Student: A histidine sits on a strand in this site, on a DUF503 domain-containing protein from Pseudomonadota. I have an 81-residue minibinder to set against it.

The target: MPFSRIDNLPEGTLDADVWVAVVSLHLPEAQSLKGRRALVHPIVERAAKAGFAAADLSKGDRWQRAELAFAAVGRPGSGLKDRLSLFVDDLSRDPRLALLDVALEER

The starting binder: QETYRYAFNGDLLIKQIGNTLYIRPERITSDRVRAVELEIPSDVEVDENTELFERDGKAYLRLSDGREVQLDNPEAAELIQ

Folding the sequences together gives this model.
Amino acid sequence: MPFSRIDNLPEGTLDADVWVAVVSLHLPEAQSLKGRRALVHPIVERAAKAGFAAADLSKGDRWQRAELAFAAVGRPGSGLKDRLSLFVDDLSRDPRLALLDVALEER
Amino acid sequence: QETYRYAFNGDLLIKQIGNTLYIRPERITSDRVRAVELEIPSDVEVDENTELFERDGKAYLRLSDGREVQLDNPEAAELIQ
């Protein structure tokens, strides 16, 4: 089979897994919304370096609470959920924060 | 203050920040993990020698000096089982 166009691929060979982790954090050192942003920014950078997309979902003026999402895409069976889980586990060991909740969902 | 964990069934992580204690499974191995959040007295410091245990349906810390502190939190007792 010559390799010339994506539209010639068998159905199913384009399958991808997508996993999302939604994380709630307590940030006791945050003293303002700007302070929360300063604590969250390095977390977003760490996610990017680990190969994940990140979003700050935090709402309102609760600057000592952050809601974050991390997402990954990969081949089925590539251990994507486990990689994301390990990233959250490592993040949760930071002494400047406490993990309140994590939910991992396939999308 | 440093976060200390101990193996009560080998699986729980205890983190202390100020007067607040966070207790959860050590590893994120399920689709959902939620920490139990509770307040502790200001003179209590958790360390690597601290034990978390259940007695009569209530959760307790045993500190390195032998003091026992009741955690008035039913969810914490449930986690210890």

How do they meet?

Tutor: That histidine, target H26, hydrogen-bonds with binder Y22. Binder D31, V33 and A35 pair backbone to backbone with target L104, V102 and L100, like neighbouring strands in a sheet. All structures and binding changes here are computed, not measured.

Student: What happens with binder edits Y22E and R34A?

Tutor: They are predicted to impair binding severely. Y22, on the third strand, lies against target H26, A98 and L100, while R34, on the fourth, rests on target D101. The mutant has no reliable placement. Losing the ring may remove important packing, but either edit could be responsible. The start remains the working design.

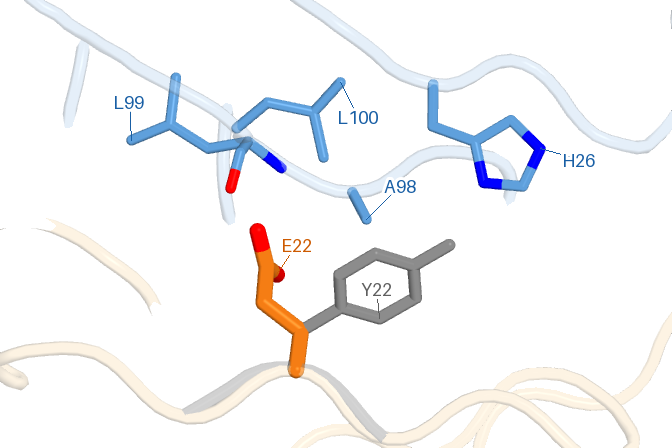
Y22E overlaid on the earlier pose, with the old side chain gray, the new one orange, and target H26, A98, L99 and L100 blue. Here and below, any dashes link polar atoms that lie close in one sampled model; the text follows the consensus of the predictions, so the two can differ.

Student: And Y4R with F8K?

Tutor: This mutant comes out ahead in the prediction and becomes the working design. Neither position, in the first strand and a loop respectively, holds a steady target contact before or after. Elsewhere, binder R24 gains a salt bridge to target D89, and binder S30 and E37 gain hydrogen bonds to target K81 and H26, while some packing on target A98 and L99 goes. The benefit may be indirect.

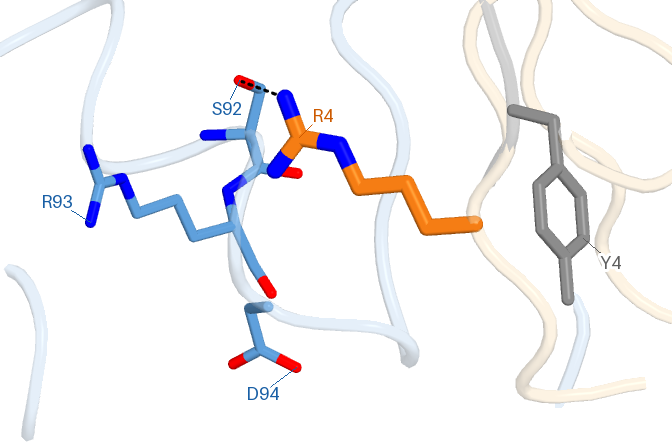
Y4R near target S92, R93 and D94, with the old binder overlaid on the new pose.

Student: What about E2D?

Tutor: Predicted binding is about the same, so E2 stays. Neither acid at this loop position engages the target steadily. Binder S30 loses its hydrogen bond to target K81 at no evident cost.

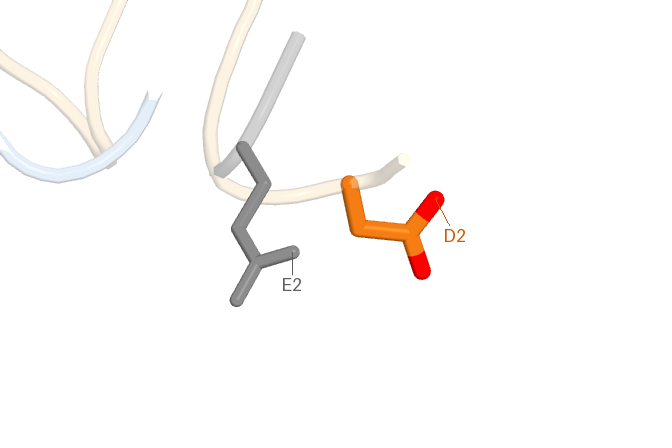
E2D, with the old binder overlaid on the new pose and no target residue close enough to draw.

Student: How do R4E, E26Q, D31I and R34L fare together?

Tutor: They fall far behind in the prediction and are dropped. Binder positions 4 and 26 have no steady contact to lose, but D31 pairs with the backbone of target L104, and R34 leans on target D101. Leucine may suit that acidic neighbour poorly, though without a dependable pose the cause stays open.

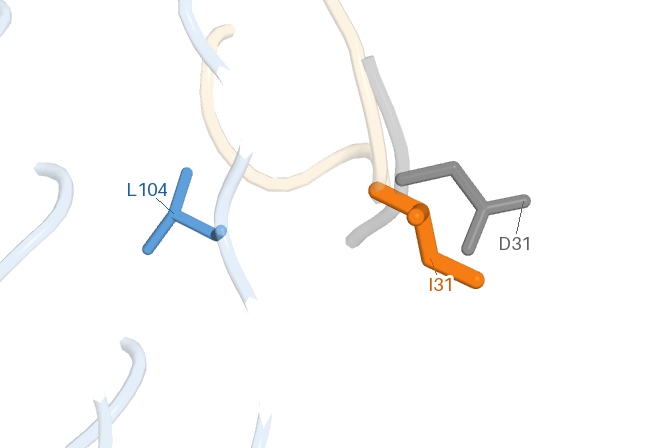
D31I beside target L104.

Student: What does E37F do alone?

Tutor: It is predicted to improve binding and joins the working design. The glutamate, on the fourth strand, hydrogen-bonds to target H26, forms a salt bridge with R65 and touches L100. Phenylalanine gives up both polar links and keeps the L100 contact. Binder R24 also regains packing on target L99, while binder S30 loses its bond to K81. Nonpolar cover for L100 seems worth more than those links, perhaps because water competes for them.

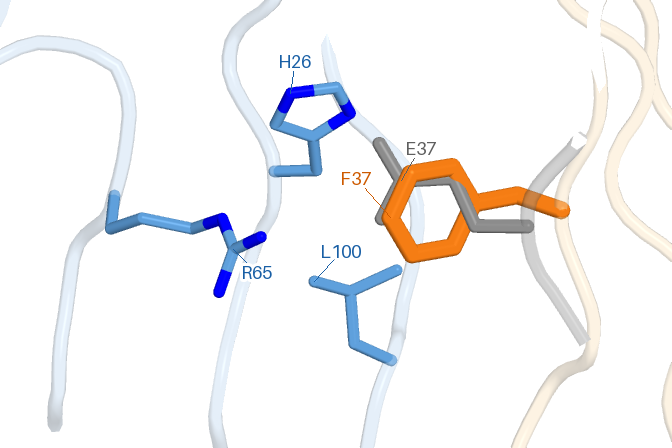
E37F among target H26, R65 and L100.

Student: Suppose K15W comes with D31M?

Tutor: Predicted binding suffers greatly, and neither is kept. From the second strand, K15 donates hydrogen bonds to the backbone of target S92, D94 and L97, an arrangement tryptophan is unlikely to reproduce. Methionine cannot make the salt bridge that D31 has here with target K81. Either loss might explain why the mutant finds no convincing pose.

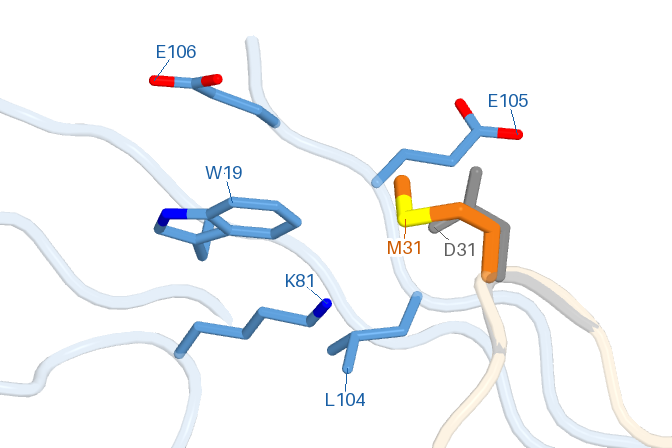
D31M with target W19, K81, L104, E105 and E106.

Student: What of E2R, R5G, L13S and T29D?

Tutor: The set comes out ahead in the prediction, and all four enter the working design. Binder positions 2, 5 and 13 have no lasting target contact in either form, and loop position 29 only grazes target K81 throughout. The backbone of binder I28 gains a hydrogen bond to target S85, but the edited residues' own contacts don't explain the gain.

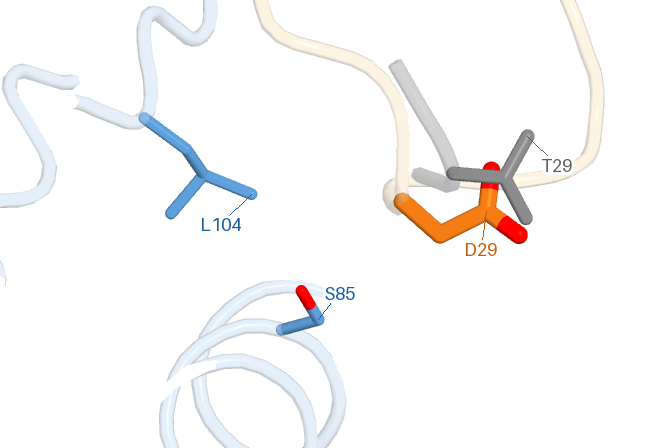
T29D near target S85 and L104.

Student: Does Q1R matter?

Tutor: It leaves predicted binding essentially level and is not adopted. Neither glutamine nor arginine at the binder's tip settles against the target.

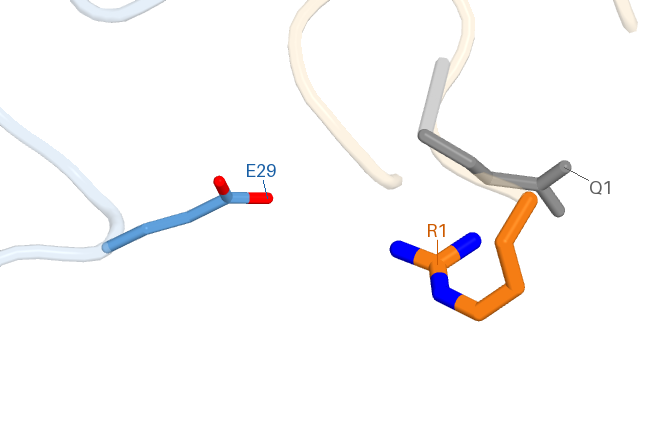
Q1R near target E29.

Student: And N49D?

Tutor: The prediction hardly moves, so N49 stays. This binder loop position has no regular partner on the target, whether neutral or charged.

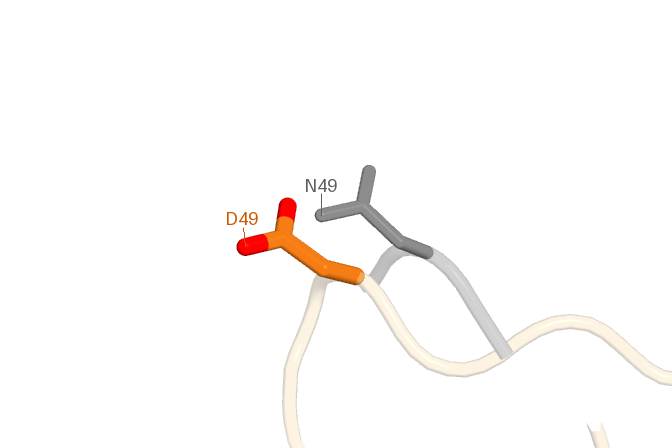
N49D, with no target residue close enough to draw.

Student: How about Y22F with A35I?

Tutor: The pair is predicted to impair binding sharply and is discarded. Phenylalanine lacks the hydroxyl that Y22 offers target H26. A35 lies against target L100 within the backbone pairing, where a branched isoleucine might crowd its neighbours. The mutant cannot be placed reliably, and the two effects can't be separated.

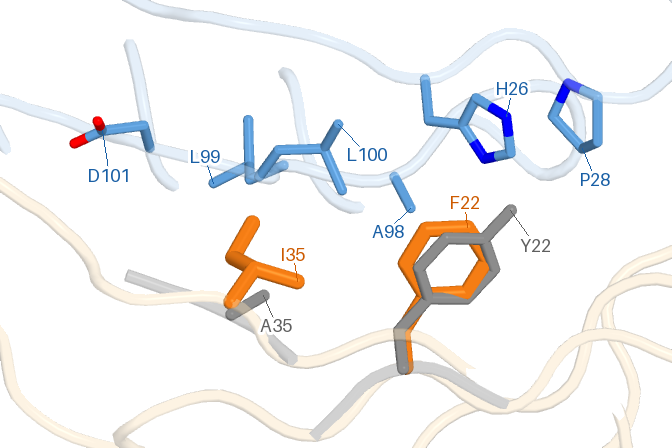
Y22F and A35I overlaid on the earlier pose, near target H26, A98, L100 and D101.

Student: What follows from Y22F, R24M, D29G and D31R?

Tutor: A large predicted loss, so the working design stands. Besides the tyrosine hydroxyl, this removes the third-strand arginine that hydrogen-bonds to target S92 and rests on L99. The loop edits also replace negative charge with positive near target K81, which could repel it. No trustworthy pose emerges to check these ideas against.

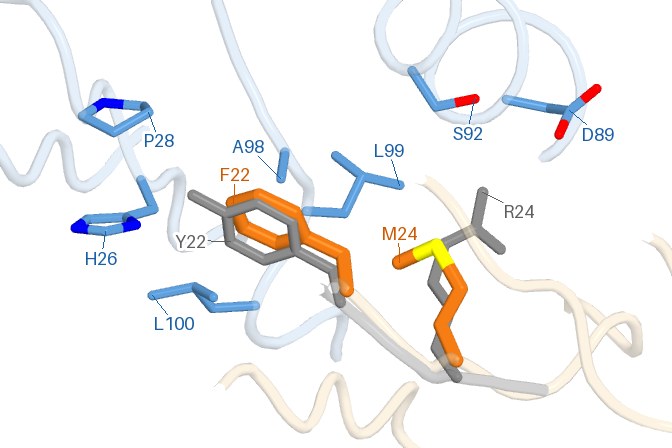
Y22F and R24M overlaid on the earlier pose, near target H26, D89, S92 and L99.

Student: And T20D, F37E, L38V and N49D?

Tutor: That mutant comes out behind in the prediction and is set aside. Binder position 37 trades packing on target H26 and L100 for a salt bridge to R65. Binder D20 merely brushes H26, and positions 38 and 49 make no steady contact. Since E37F alone helps in the prediction, its reversal is the likeliest cause.

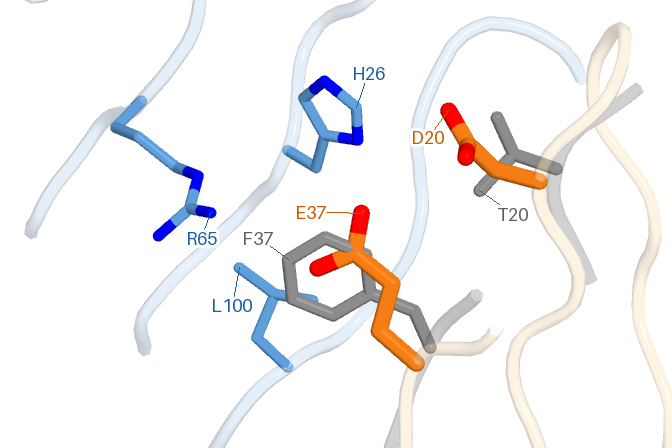
F37E and T20D with target H26, R65 and L100.

Student: What does R32L change?

Tutor: Predicted binding is much the same, and R32 is retained. On the fourth strand, arginine touches target D101 and A103 and forms a salt bridge with the former. Leucine keeps only the A103 contact, so that bridge appears dispensable.

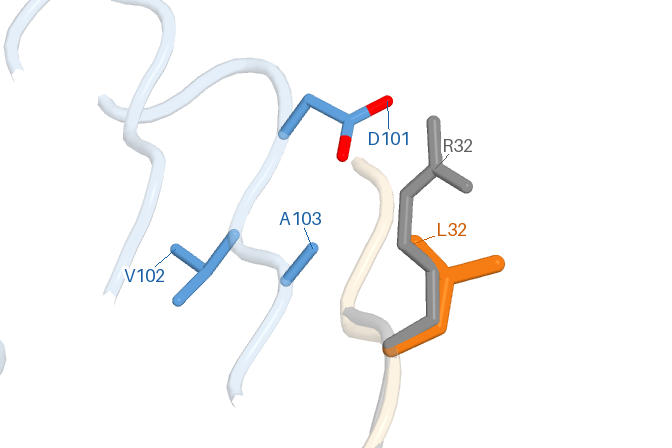
R32L beside target D101, V102 and A103.

Student: How does Y22R with V33N do?

Tutor: It lands far behind in the prediction and goes no further. Arginine replaces the ring lying over target H26, A98 and L100. V33 pairs with the backbone of target V102, and asparagine favors strands less than valine does. Both edits could contribute, as the mutant has no well-defined placement.

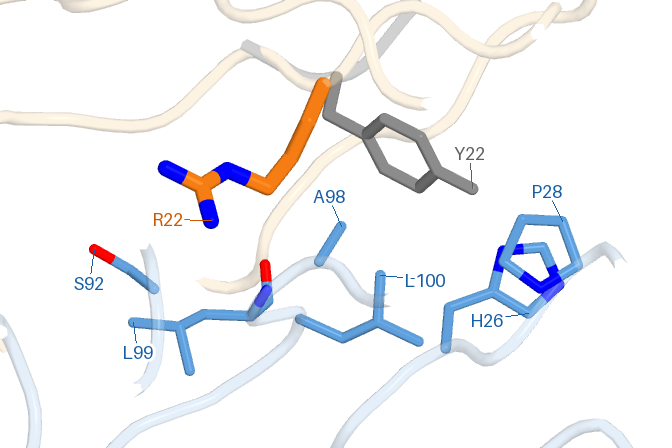
Y22R overlaid on the earlier pose, near target H26, A98 and L100.

Student: What about I28L in the binder?

Tutor: The prediction is roughly a tie, so I28 stays. Leucine keeps this loop's backbone hydrogen bond to target S85 and its packing on V88 and D89, losing only V102. The spot seems to accept either greasy shape.

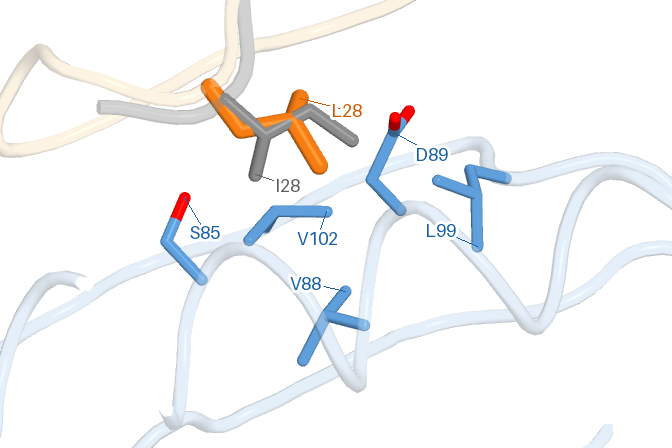
I28L among target S85, V88, D89, L99 and V102.

Student: And I28E with F37E?

Tutor: Together they are predicted to impair binding greatly, and neither is carried forward. Binder E28 keeps none of isoleucine's steady contacts, plausibly because an acid suits neither the target's valines nor D89. Binder E37 swaps packing for polar links to target H26 and R65, and binder R24 loses its bond to target S92. The drop exceeds that of the other F37E mutant, which suggests I28E adds harm.

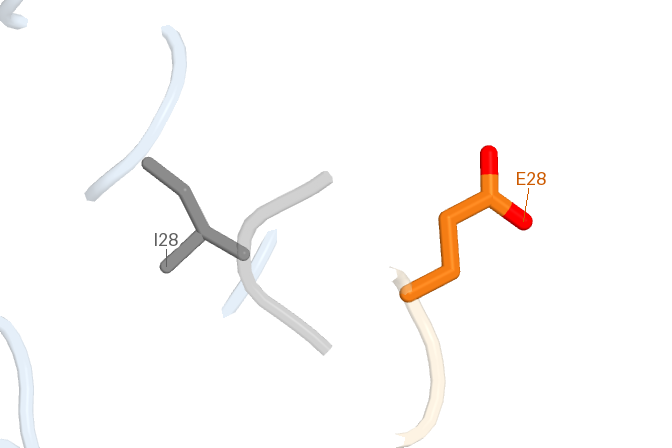
I28E, with the old binder overlaid on the new pose and no target residue close enough to draw.

Student: What comes of T3E, Y22F, R24L and F37M?

Tutor: Predicted binding falls steeply, leaving the working design as it is. Binder T3 touches target P95 and hydrogen-bonds to its backbone, Y22 and R24 bond to target H26 and S92, and F37 covers H26 and L100. All are altered at once and no credible pose remains, so no single edit takes the blame.

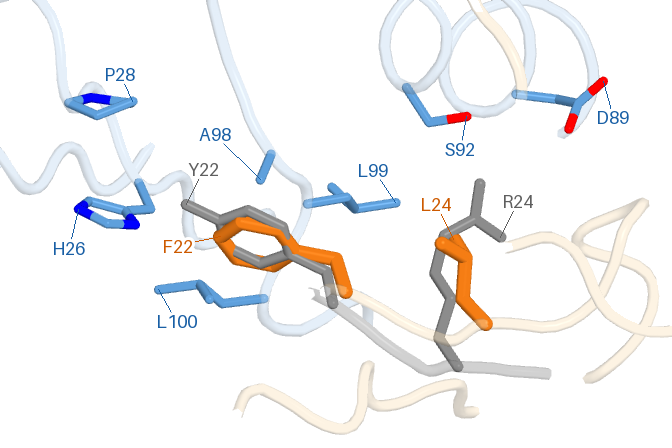
Y22F and R24L near target H26, D89, S92 and L99.

Student: And K15Y, I17R, V33P and F37Y?

Tutor: They come out far behind in the prediction and are not kept. The edits replace the lysine bonded to the target backbone, the isoleucine against target P28, E29 and L97, and the phenylalanine over H26 and L100. Proline also lacks the amide hydrogen used in strand pairing, which could disrupt the link to target V102. The mutant's placement is too uncertain to say more.

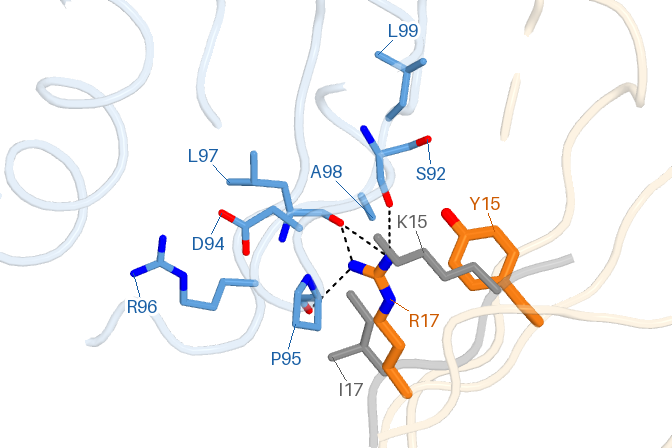
I17R and K15Y near target S92, D94, L97 and A98.

Student: Which design is best overall?

Tutor: The working design carrying E2R, Y4R, R5G, F8K, L13S, T29D and E37F. It comes out far ahead of the start in the prediction, with a confidently modelled interface.

Its sequence: QRTRGYAKNGDLSIKQIGNTLYIRPERIDSDRVRAVFLEIPSDVEVDENTELFERDGKAYLRLSDGREVQLDNPEAAELIQ

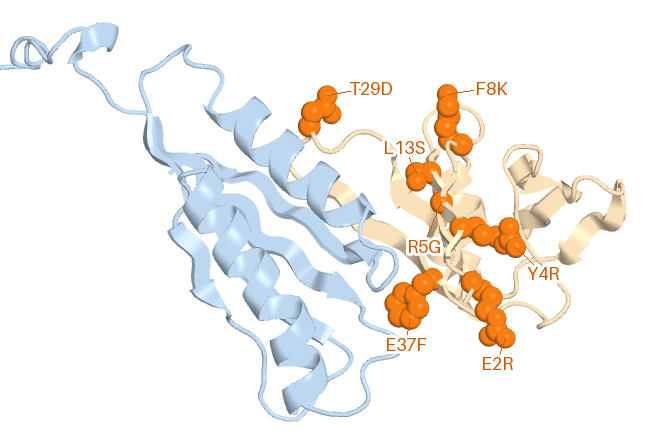
The final complex, with the target pale blue, the binder pale orange and side chains that differ from the start as orange spheres.

Student: So what does this target want from a binder?

Tutor: The predictions favor an edge running through binder positions 31, 33 and 35 that pairs with target L104, V102 and L100. Around it they favor nonpolar packing: phenylalanine over glutamate at binder 37, against target H26 and L100, and isoleucine or leucine at binder 28, against target V88.

They also favor keeping binder Y22 for its ring and hydroxyl at target H26, K15 for the target backbone at S92, D94 and L97, and R24 for target S92 and L99. That evidence is less direct, since those residues change only alongside others. The salt bridge from binder 32 looks optional, and the single edits at binder 1, 2 and 49 make little difference. With the same caution about combined edits, the predictions argue against acids at binder 28 and 37, and against strand-disrupting or bulkier residues along the paired edge.